The binder covers a largely hydrophobic patch on the C-terminal domain-containing protein of the lysine-2,3-aminomutase family from Spirochaetia, where a strand runs beside a helix. It is a nanobody, numbered sequentially along its chain, and it meets this surface through CDR3.

Target sequence: MLKKHKSAPIYLFTQFNHPREITKESTAAIACFVDAGIPAMNQTVLLKGINDSVDTLVQLMQQLVSIRVKPYYLFQGDLVGGTSHFRVPLERGLELEQALRQQLSGLAMPVYAVDLPEGGGKVPLGRTYLEGRDESGAWIFRTADGDKRTYVDP

Starting nanobody: EVQLVESGGGLVQPGGSLRLSCAASGRTFSKRGMAWFRQAPGQEREFVAGISSNGRNTLYADSVRGRFTNSRDNSKNTLYLQMNSLRAEDTAVYYCAALPAGIFMVSVLQPGYAYWGQGTLVTVSS

Here is the predicted structure of the unmutated complex.
């Protein structure tokens, strides 16, 4: 049936913002799609007072992977619009992203991003771990734990 | 849980138009991809049209593309199917179907739909 109507790959997109939105019904529906060869991907919106904690986001991302849904985006809320009541400060979102990266596998880690106004597009967010070069040309990194490391080019 | 109730079916001449409605209960309508399916006598139920939770993405069976328009009004918890240029082969019971909350894209895959209405009969006949 699905291949009969397909002119391009079909992907299943979900928006689960909290672990309790993943129910028996949604799990069963997702299994039907994934078993039929339709990949599933999830978008989460960062929402103050709902999912703005490390424990909640870790649980969510791990549960998504367990039901074969790839965490895709974690969105910072819009800069403009009627949902400002739920917006998490950007500095807090950056702290959450860093903590998630320390605790999640690469498969479970979403891309933290913001949709910039006036057609600026979706821009990845995250703290920079690359700080520059020393005088010898070695790259300087600051790990998530704050430790300095160097990387020498070939 | 969500309850779905279709309305707007009836008898119409070939070339005519009908607008079907599907009223949904509860507070999760805006979080669900929705679809219309139909079943003619002696036939398997078939996909007609799907629409994403925010209404921006639609998918149509080849047999209805260009003639039917699927839309939704999330403020009224209502899904619509505008059927134009109706043909005898469009005669069927039309069903409204909903994906579980949180699945917002359309799908032609019938087993993934968790909730179904009781259907509304559309008859296209001279």
């Amino acid at each position: 049936m699905l291949k009969k109507h397909k002119s391009a790959p079909i992907y299943l997109f979900t928006q689960f913002n909290h672990p309790r939105e993943i129910t028996k019904e949604s799990t069963a529906a997702i299994a039907c799609f994934v078993d039929a060869g339709i990949p599933a991907m999830n978008q989460t919106v960062l929402l103050k007072g709902i999912n703005d904690s490390v424990d909640t986001l870790v649980q969510l991302m791990q549960q998504l992977v367990s039901i074969r849904v790839k965490p895709y985006y974690l969105f910072q809320g819009d800069l403009v619009g009627g949902t400002s009541h739920f917006r998490v400060p950007l500095e807090r979102g950056l702290e959450l992203e860093q903590a998630l990266r320390q605790q999640l596998s690469g498969l479970a880690m979403p891309v933290y991003a913001v949709d910039l106004p006036e057609g600026g597009g979706k821009v990845p967010l995250g703290r920079t771990y690359l700080e520059g070069r020393d005088e010898s040309g070695a790259w300087i990194f600051r790990t998530a734990d704050g430790d300095k490391r160097t990387y020498v080019d070939p | 849980e969500v309850q779905l109730v279709e309305s707007g079916g009836g008898l119409v001449q070939p070339g005519g138009s009908l607008r079907l409605s599907c009223a949904a209960s509860g507070r999760t309508f805006s979080k669900r991809g929705m679809a219309w399916f139909r079943q003619a006598p002696g036939q398997e139920r078939e996909f007609v049209a799907g629409i994403s939770s925010n209404g921006r993405n639609t998918l149509y069976a080849d047999s209805v593309r260009g003639r039917f328009t699927n839309s939704r009004d999330n403020s009224k918890n209502t899904l619509y199917l505008q059927m134009n240029s109706l043909r005898a082969e469009d005669t069927a019971v039309y069903y409204c179907a909903a994906l579980p909350a949180g699945i917002f894209m359309v799908s032609v895959l019938q087993p993934g739909y968790a909730y179904w209405g009781q259907g509304t009969l559309v008859t296209v006949s001279s």

At the outset, binder residues 102 to 105 follow the target's strand from Leu12 to the adjoining Gln15, while Leu99, Ser107 and Leu109 gather around the target's helical Phe33. All structures and outcomes here are predicted, and none has been measured. Each mutant is compared with the template, the best design up to that point.

## Mutant 1: Met105 to Ile

In CDR3, Met105 rests against the target's Phe13. Predicted binding by the Ile variant trails that of the template, and no reliable pose emerges. Ile may fit less well than flexible Met, despite being hydrophobic too.

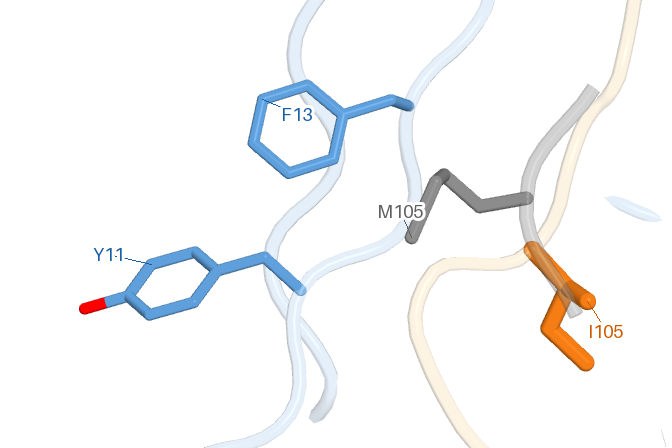
Met105 to Ile near Tyr11 and Phe13, with the old side chain gray, the new one orange and target residues blue. Dashes in these pictures mark polar contacts in a single prediction; a bond that most other predictions lack is treated as absent in the text.

## Mutant 2: Leu99 to Arg, Gly112 to Ser

Leu99 lies on the target's Phe33, and Gly112 grazes Ala29 and Phe33. Together the changes make the nanobody bind worse in the prediction, leaving its placement uncertain. A charge on this nonpolar helix face could be costly, but so could a side chain at 112.

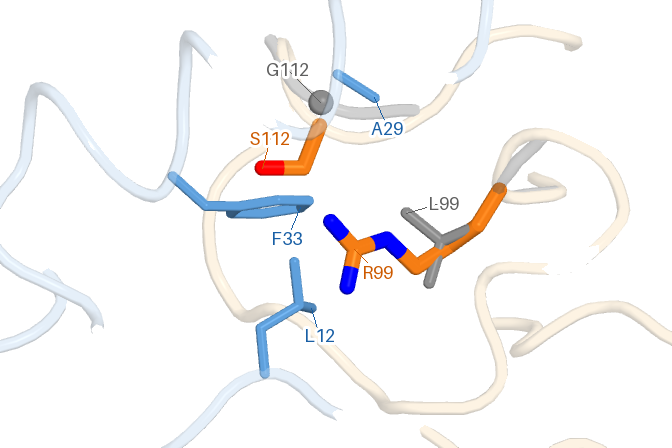
Leu99 to Arg and Gly112 to Ser, overlaid on the template pose, with target Leu12, Ala29 and Phe33.

## Mutant 3: Leu109 to Pro

Leu109 also leans on the target's Phe33. Incorporating Pro is expected to reduce affinity sharply, and the complex is no longer well defined. Proline restricts the backbone and removes its NH, which may distort CDR3.

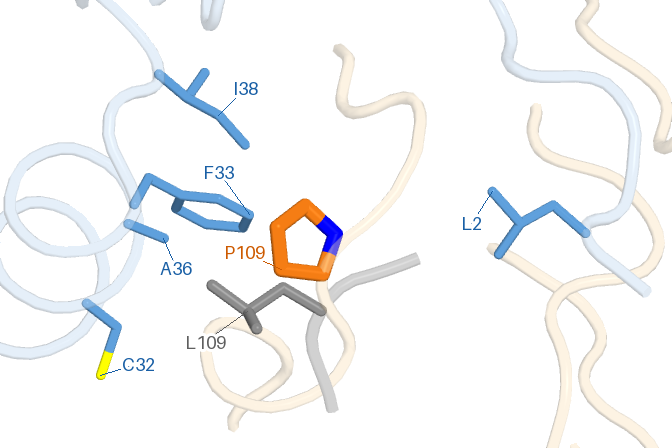
Leu109 to Pro beside target Cys32, Phe33, Ala36 and Ile38.

## Mutant 4: Pro111 to Trp

Pro111 only brushes the target's Cys32. Modelled binding with Trp falls below the template's, without a dependable pose. The indole may be too bulky, or the loop may need proline's rigidity.

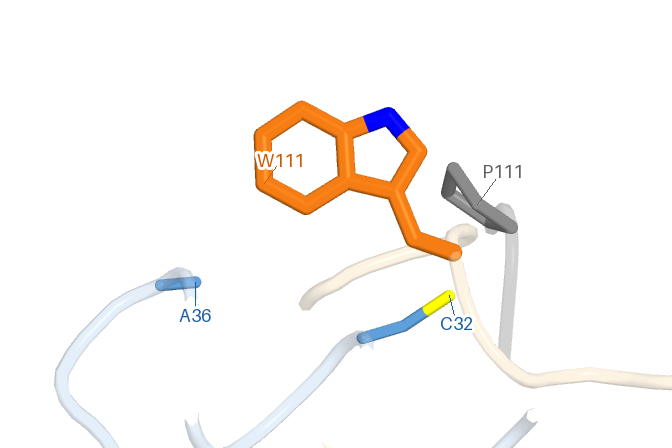
Pro111 to Trp near target Cys32 and Ala36.

## Mutant 5: Met105 to Thr, Leu109 to Val

Met105 contacts the target's Phe13, and Leu109 its Phe33. The pair makes the nanobody a better predicted binder, and this becomes the template. Thr105 still touches Phe13 and adds a hydrogen bond to its backbone, while Val109 meets Cys32, Phe33 and Ala36 on the helix. A hydroxyl suits an exposed strand edge, and a compact hydrocarbon suits the helix face, but either change could account for the gain.

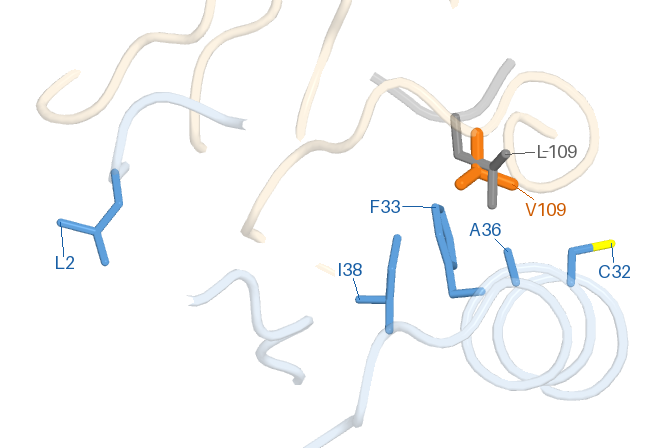
Leu109 to Val with target Cys32, Phe33, Ala36 and Ile38.

## Mutant 6: Gly50 to Ala, Gly102 to Pro

Gly50, in CDR2, has no consistent target contact, whereas Gly102 forms a main-chain hydrogen bond with the target's Gln15. Incorporating both changes greatly reduces computed affinity, and no convincing pose remains. Proline could disrupt that backbone pairing, though Ala50 may contribute.

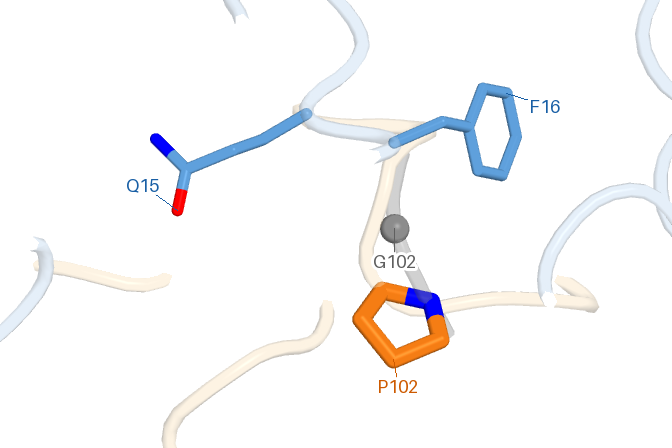
Gly102 to Pro, overlaid on the template pose, beside target Gln15 and Phe16.

## Mutant 7: Val108 to Thr

Val108 makes no lasting contact with the target. Predicted binding by the Thr variant resembles that of the template, which is kept. Thr108 is similarly unengaged, so its polarity seems to matter little, although the binder's Ile103 loses contact with the target's Thr14.

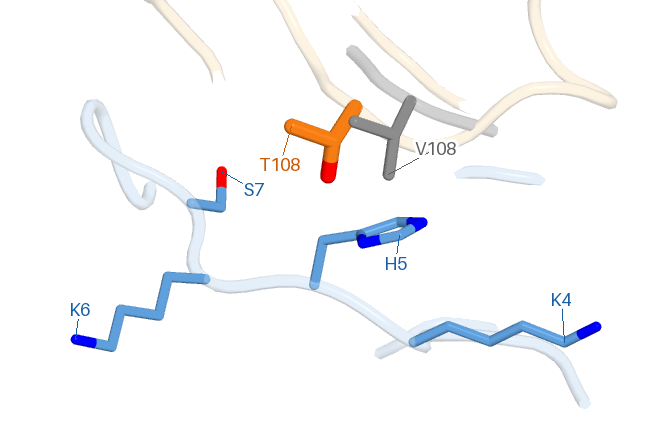
Val108 to Thr near target Lys4, His5, Lys6 and Ser7.

## Mutant 8: Ser107 to Met

Ser107 sits against the target's Phe33. Met makes the nanobody bind far worse in the model. It reaches Ile10, Leu12 and Phe33, but the pose shifts: binder Val108 and Val109 pick up the target's His5 and Leu2, respectively, and Ile103 leaves Thr14. The longer side chain probably displaces the loop, and the extra contacts do not compensate.

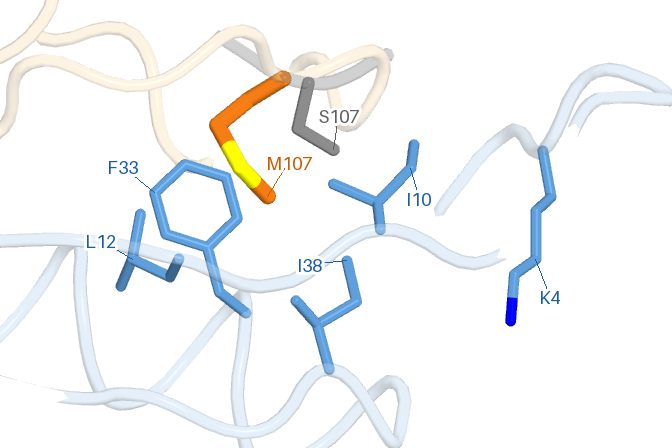
Ser107 to Met among target Ile10, Leu12, Phe33 and Ile38.

## Mutant 9: Phe104 to Leu, Gly112 to Leu

Phe104 pairs its backbone with the target's Phe13 and touches Phe13, Thr14, Gln15 and Gln43. Gly112 skims the helix at Ala29, Cys32 and Phe33. Incorporating both leucines is predicted to cut affinity severely, with no trustworthy pose. Leu112 may crowd the helix, but its effect cannot be separated from that of Leu104.

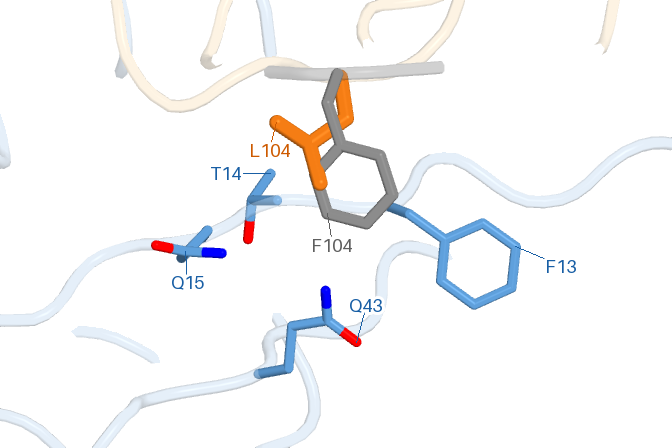
Phe104 to Leu with target Phe13, Thr14, Gln15 and Gln43.

## Mutant 10: Phe104 to Ile

Phe104, spanning the target's Phe13 to Gln15 and Gln43, now changes alone. Predicted binding by the Ile variant surpasses that of the template, and it is carried forward. In a shifted pose, Ile104 keeps the backbone bond and the contacts from Phe13 to Gln15 but loses Gln43, and binder Ile103 leaves Thr14. Beta-branched residues favor extended backbones, which may help the pairing.

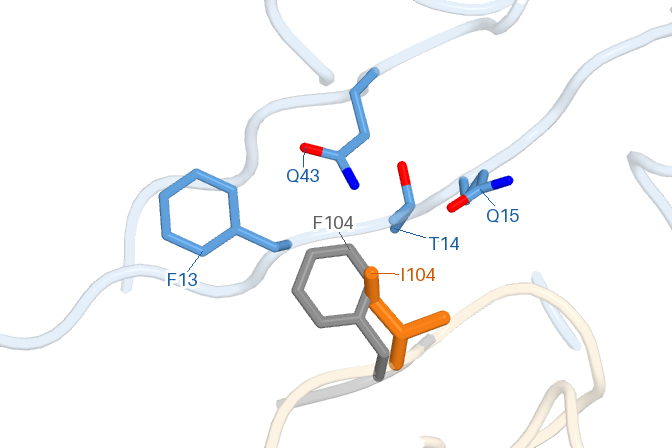
Phe104 to Ile against target Phe13, Thr14, Gln15 and Gln43.

## Mutant 11: Val109 to Asp

Val109 now touches the target's Phe33. With Asp the nanobody is predicted to bind about the same, and Val stays. Asp109 retains the Phe33 contact, suggesting a site exposed enough to accept a charge.

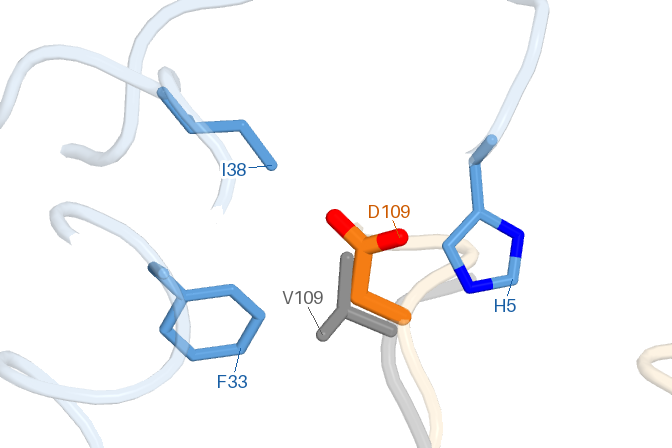
Val109 to Asp near target His5, Phe33 and Ile38.

## Mutant 12: Leu59 to Trp

Leu59, in CDR2, has no regular contact with the target. Incorporating Trp boosts predicted affinity, giving a new template. The indole lies against the target's Ala8 and Pro9, apparently bridging a gap that Leu could not, and aromatic rings stack well on proline. In CDR3, Ile104 regains the target's Gln43, and Thr105 gives up a contact with Leu12 while gaining main-chain and side-chain hydrogen bonds to the Phe13 backbone.

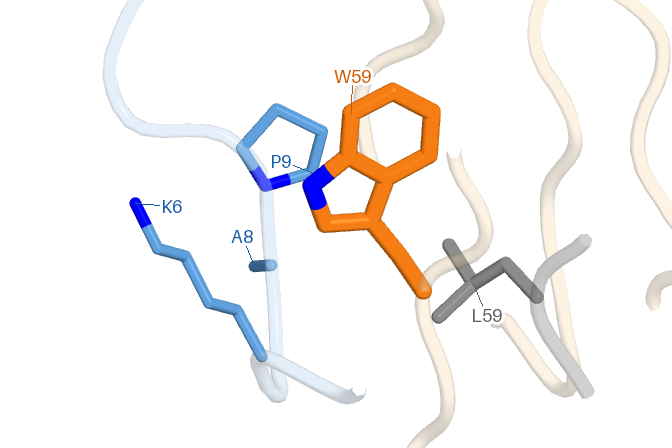
Leu59 to Trp beside target Lys6, Ala8 and Pro9.

## Mutant 13: Gly102 to Met, Pro111 to Val

Gly102 bonds to the backbone of the target's Gln15, and Pro111 lightly meets Cys32. Computed binding falls far short of the template's, and the pose is unresolved. Both positions have featured in earlier losses, so either change could be upsetting the loop's shape.

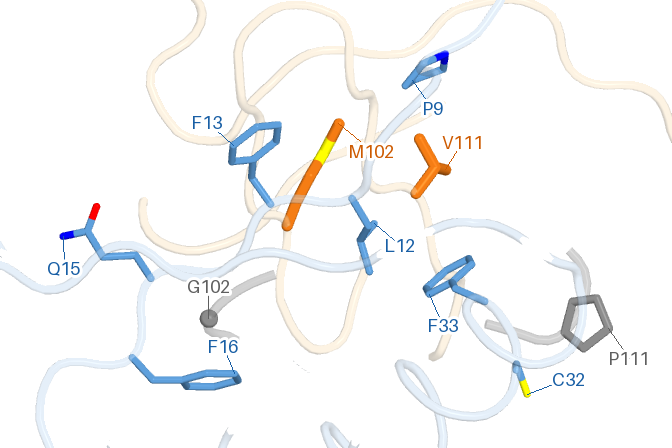
Gly102 to Met and Pro111 to Val, overlaid on the template pose, with target Gln15, Phe16, Cys32 and Phe33.

## Mutant 14: Ile103 to Thr

Ile103 nestles against the target's Leu12. Thr makes the nanobody a much poorer predicted binder, with no credible pose. It keeps the branching but is smaller and polar, so hydrophobic burial here probably anchors the loop.

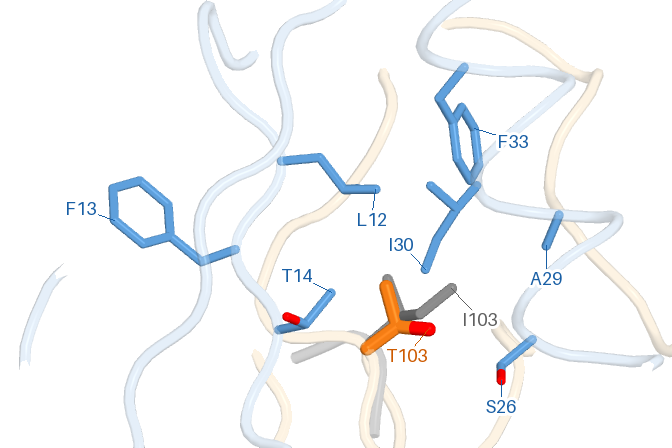
Ile103 to Thr, overlaid on the template pose, among target Leu12, Thr14, Ile30 and Phe33.

## Mutant 15: Ile104 to Tyr

Ile104 pairs with the target's Phe13 and covers Phe13 to Gln15 and Gln43. Incorporating Tyr is expected to lower affinity. It keeps the strand contacts and hydrogen-bonds to Gln43, but neighboring Thr105 loses its main-chain bond to Phe13. As with Phe, a ring here seems to suit strand pairing less well than Ile.

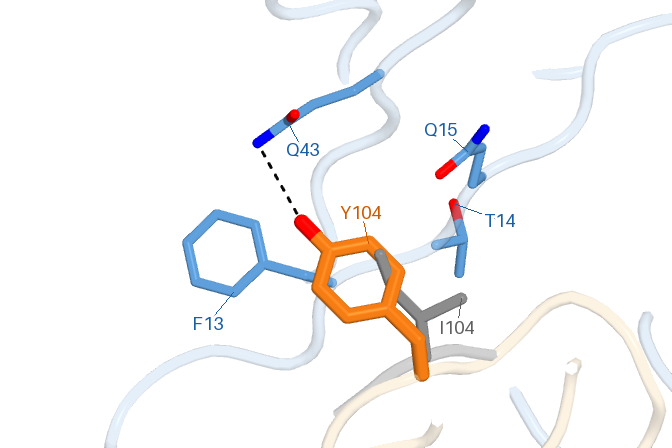
Ile104 to Tyr with target Phe13, Thr14, Gln15 and Gln43.

## Mutant 16: Thr105 to Lys

Thr105 touches the target's Phe13 and bonds to its backbone through both main chain and hydroxyl. Predicted binding by the Lys variant lags far behind the template's, and the nanobody cannot be placed reliably. Lys probably cannot replace the short hydroxyl bond, and it brings a charge beside an aromatic patch.

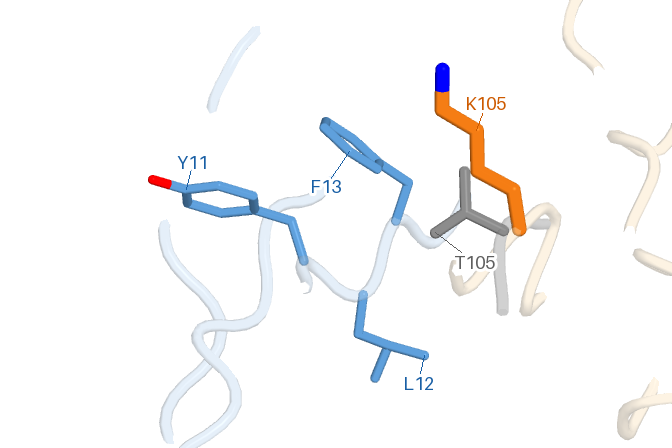
Thr105 to Lys near target Tyr11, Leu12 and Phe13.

## Mutant 17: Trp59 to Leu, Val106 to Pro

Trp59 covers the target's Ala8 and Pro9, and Val106 also touches Pro9. These changes make the nanobody bind far worse in the prediction, with no settled pose. Reverting to Leu presumably forfeits the indole's contribution, but the earlier Leu59 template still docked, so Pro106 likely adds harm by straining the loop.

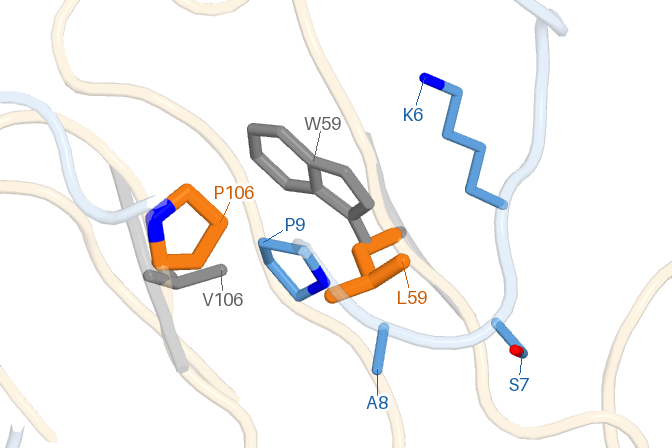
Trp59 to Leu and Val106 to Pro, overlaid on the template pose, near target Ser7, Ala8 and Pro9.

## What this target wants

The best design is mutant 12, carrying Leu59 to Trp, Phe104 to Ile, Met105 to Thr and Leu109 to Val. It is predicted to bind far better than the starting nanobody, with a confidently modelled interface.

Final nanobody: EVQLVESGGGLVQPGGSLRLSCAASGRTFSKRGMAWFRQAPGQEREFVAGISSNGRNTWYADSVRGRFTNSRDNSKNTLYLQMNSLRAEDTAVYYCAALPAGIITVSVVQPGYAYWGQGTLVTVSS

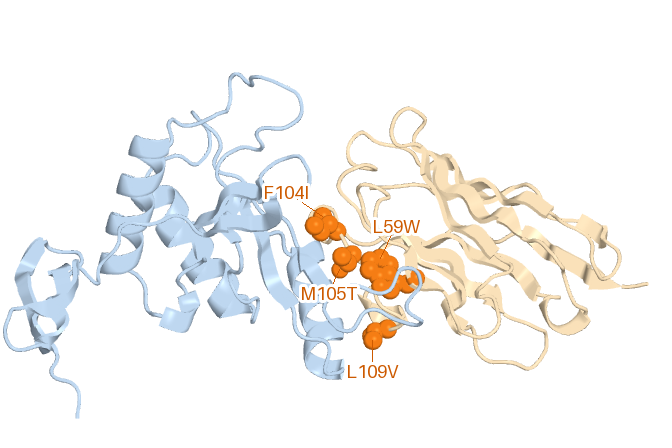
The final complex, with the target pale blue, the binder pale orange and side chains that differ from the start as orange spheres.

The predictions favor a CDR3 that pairs its backbone with the target's Phe13 and Gln15, using Gly102, hydrophobic Ile103 against Leu12, Ile rather than an aromatic at 104, and a short hydroxyl-bearing Thr105. On the helix, the target's Phe33 takes Leu99, a small residue at 107 and Val109, where Asp is also tolerated. Binder Pro100 covers the target's Glu25, Ser26 and Ala29, and Ala114 and Tyr115 also meet Glu25, the latter through a hydrogen bond, though these three were never varied. A large aromatic at 59 extends the interface to the target's Ala8 and Pro9, with binder Val106 also on Pro9.

The predictions disfavor Thr at 103, Ile or Lys at 105, bulk at 107 or 111, and new prolines in CDR3. Replacing Gly102 or Gly112 also looks risky, although neither was changed alone.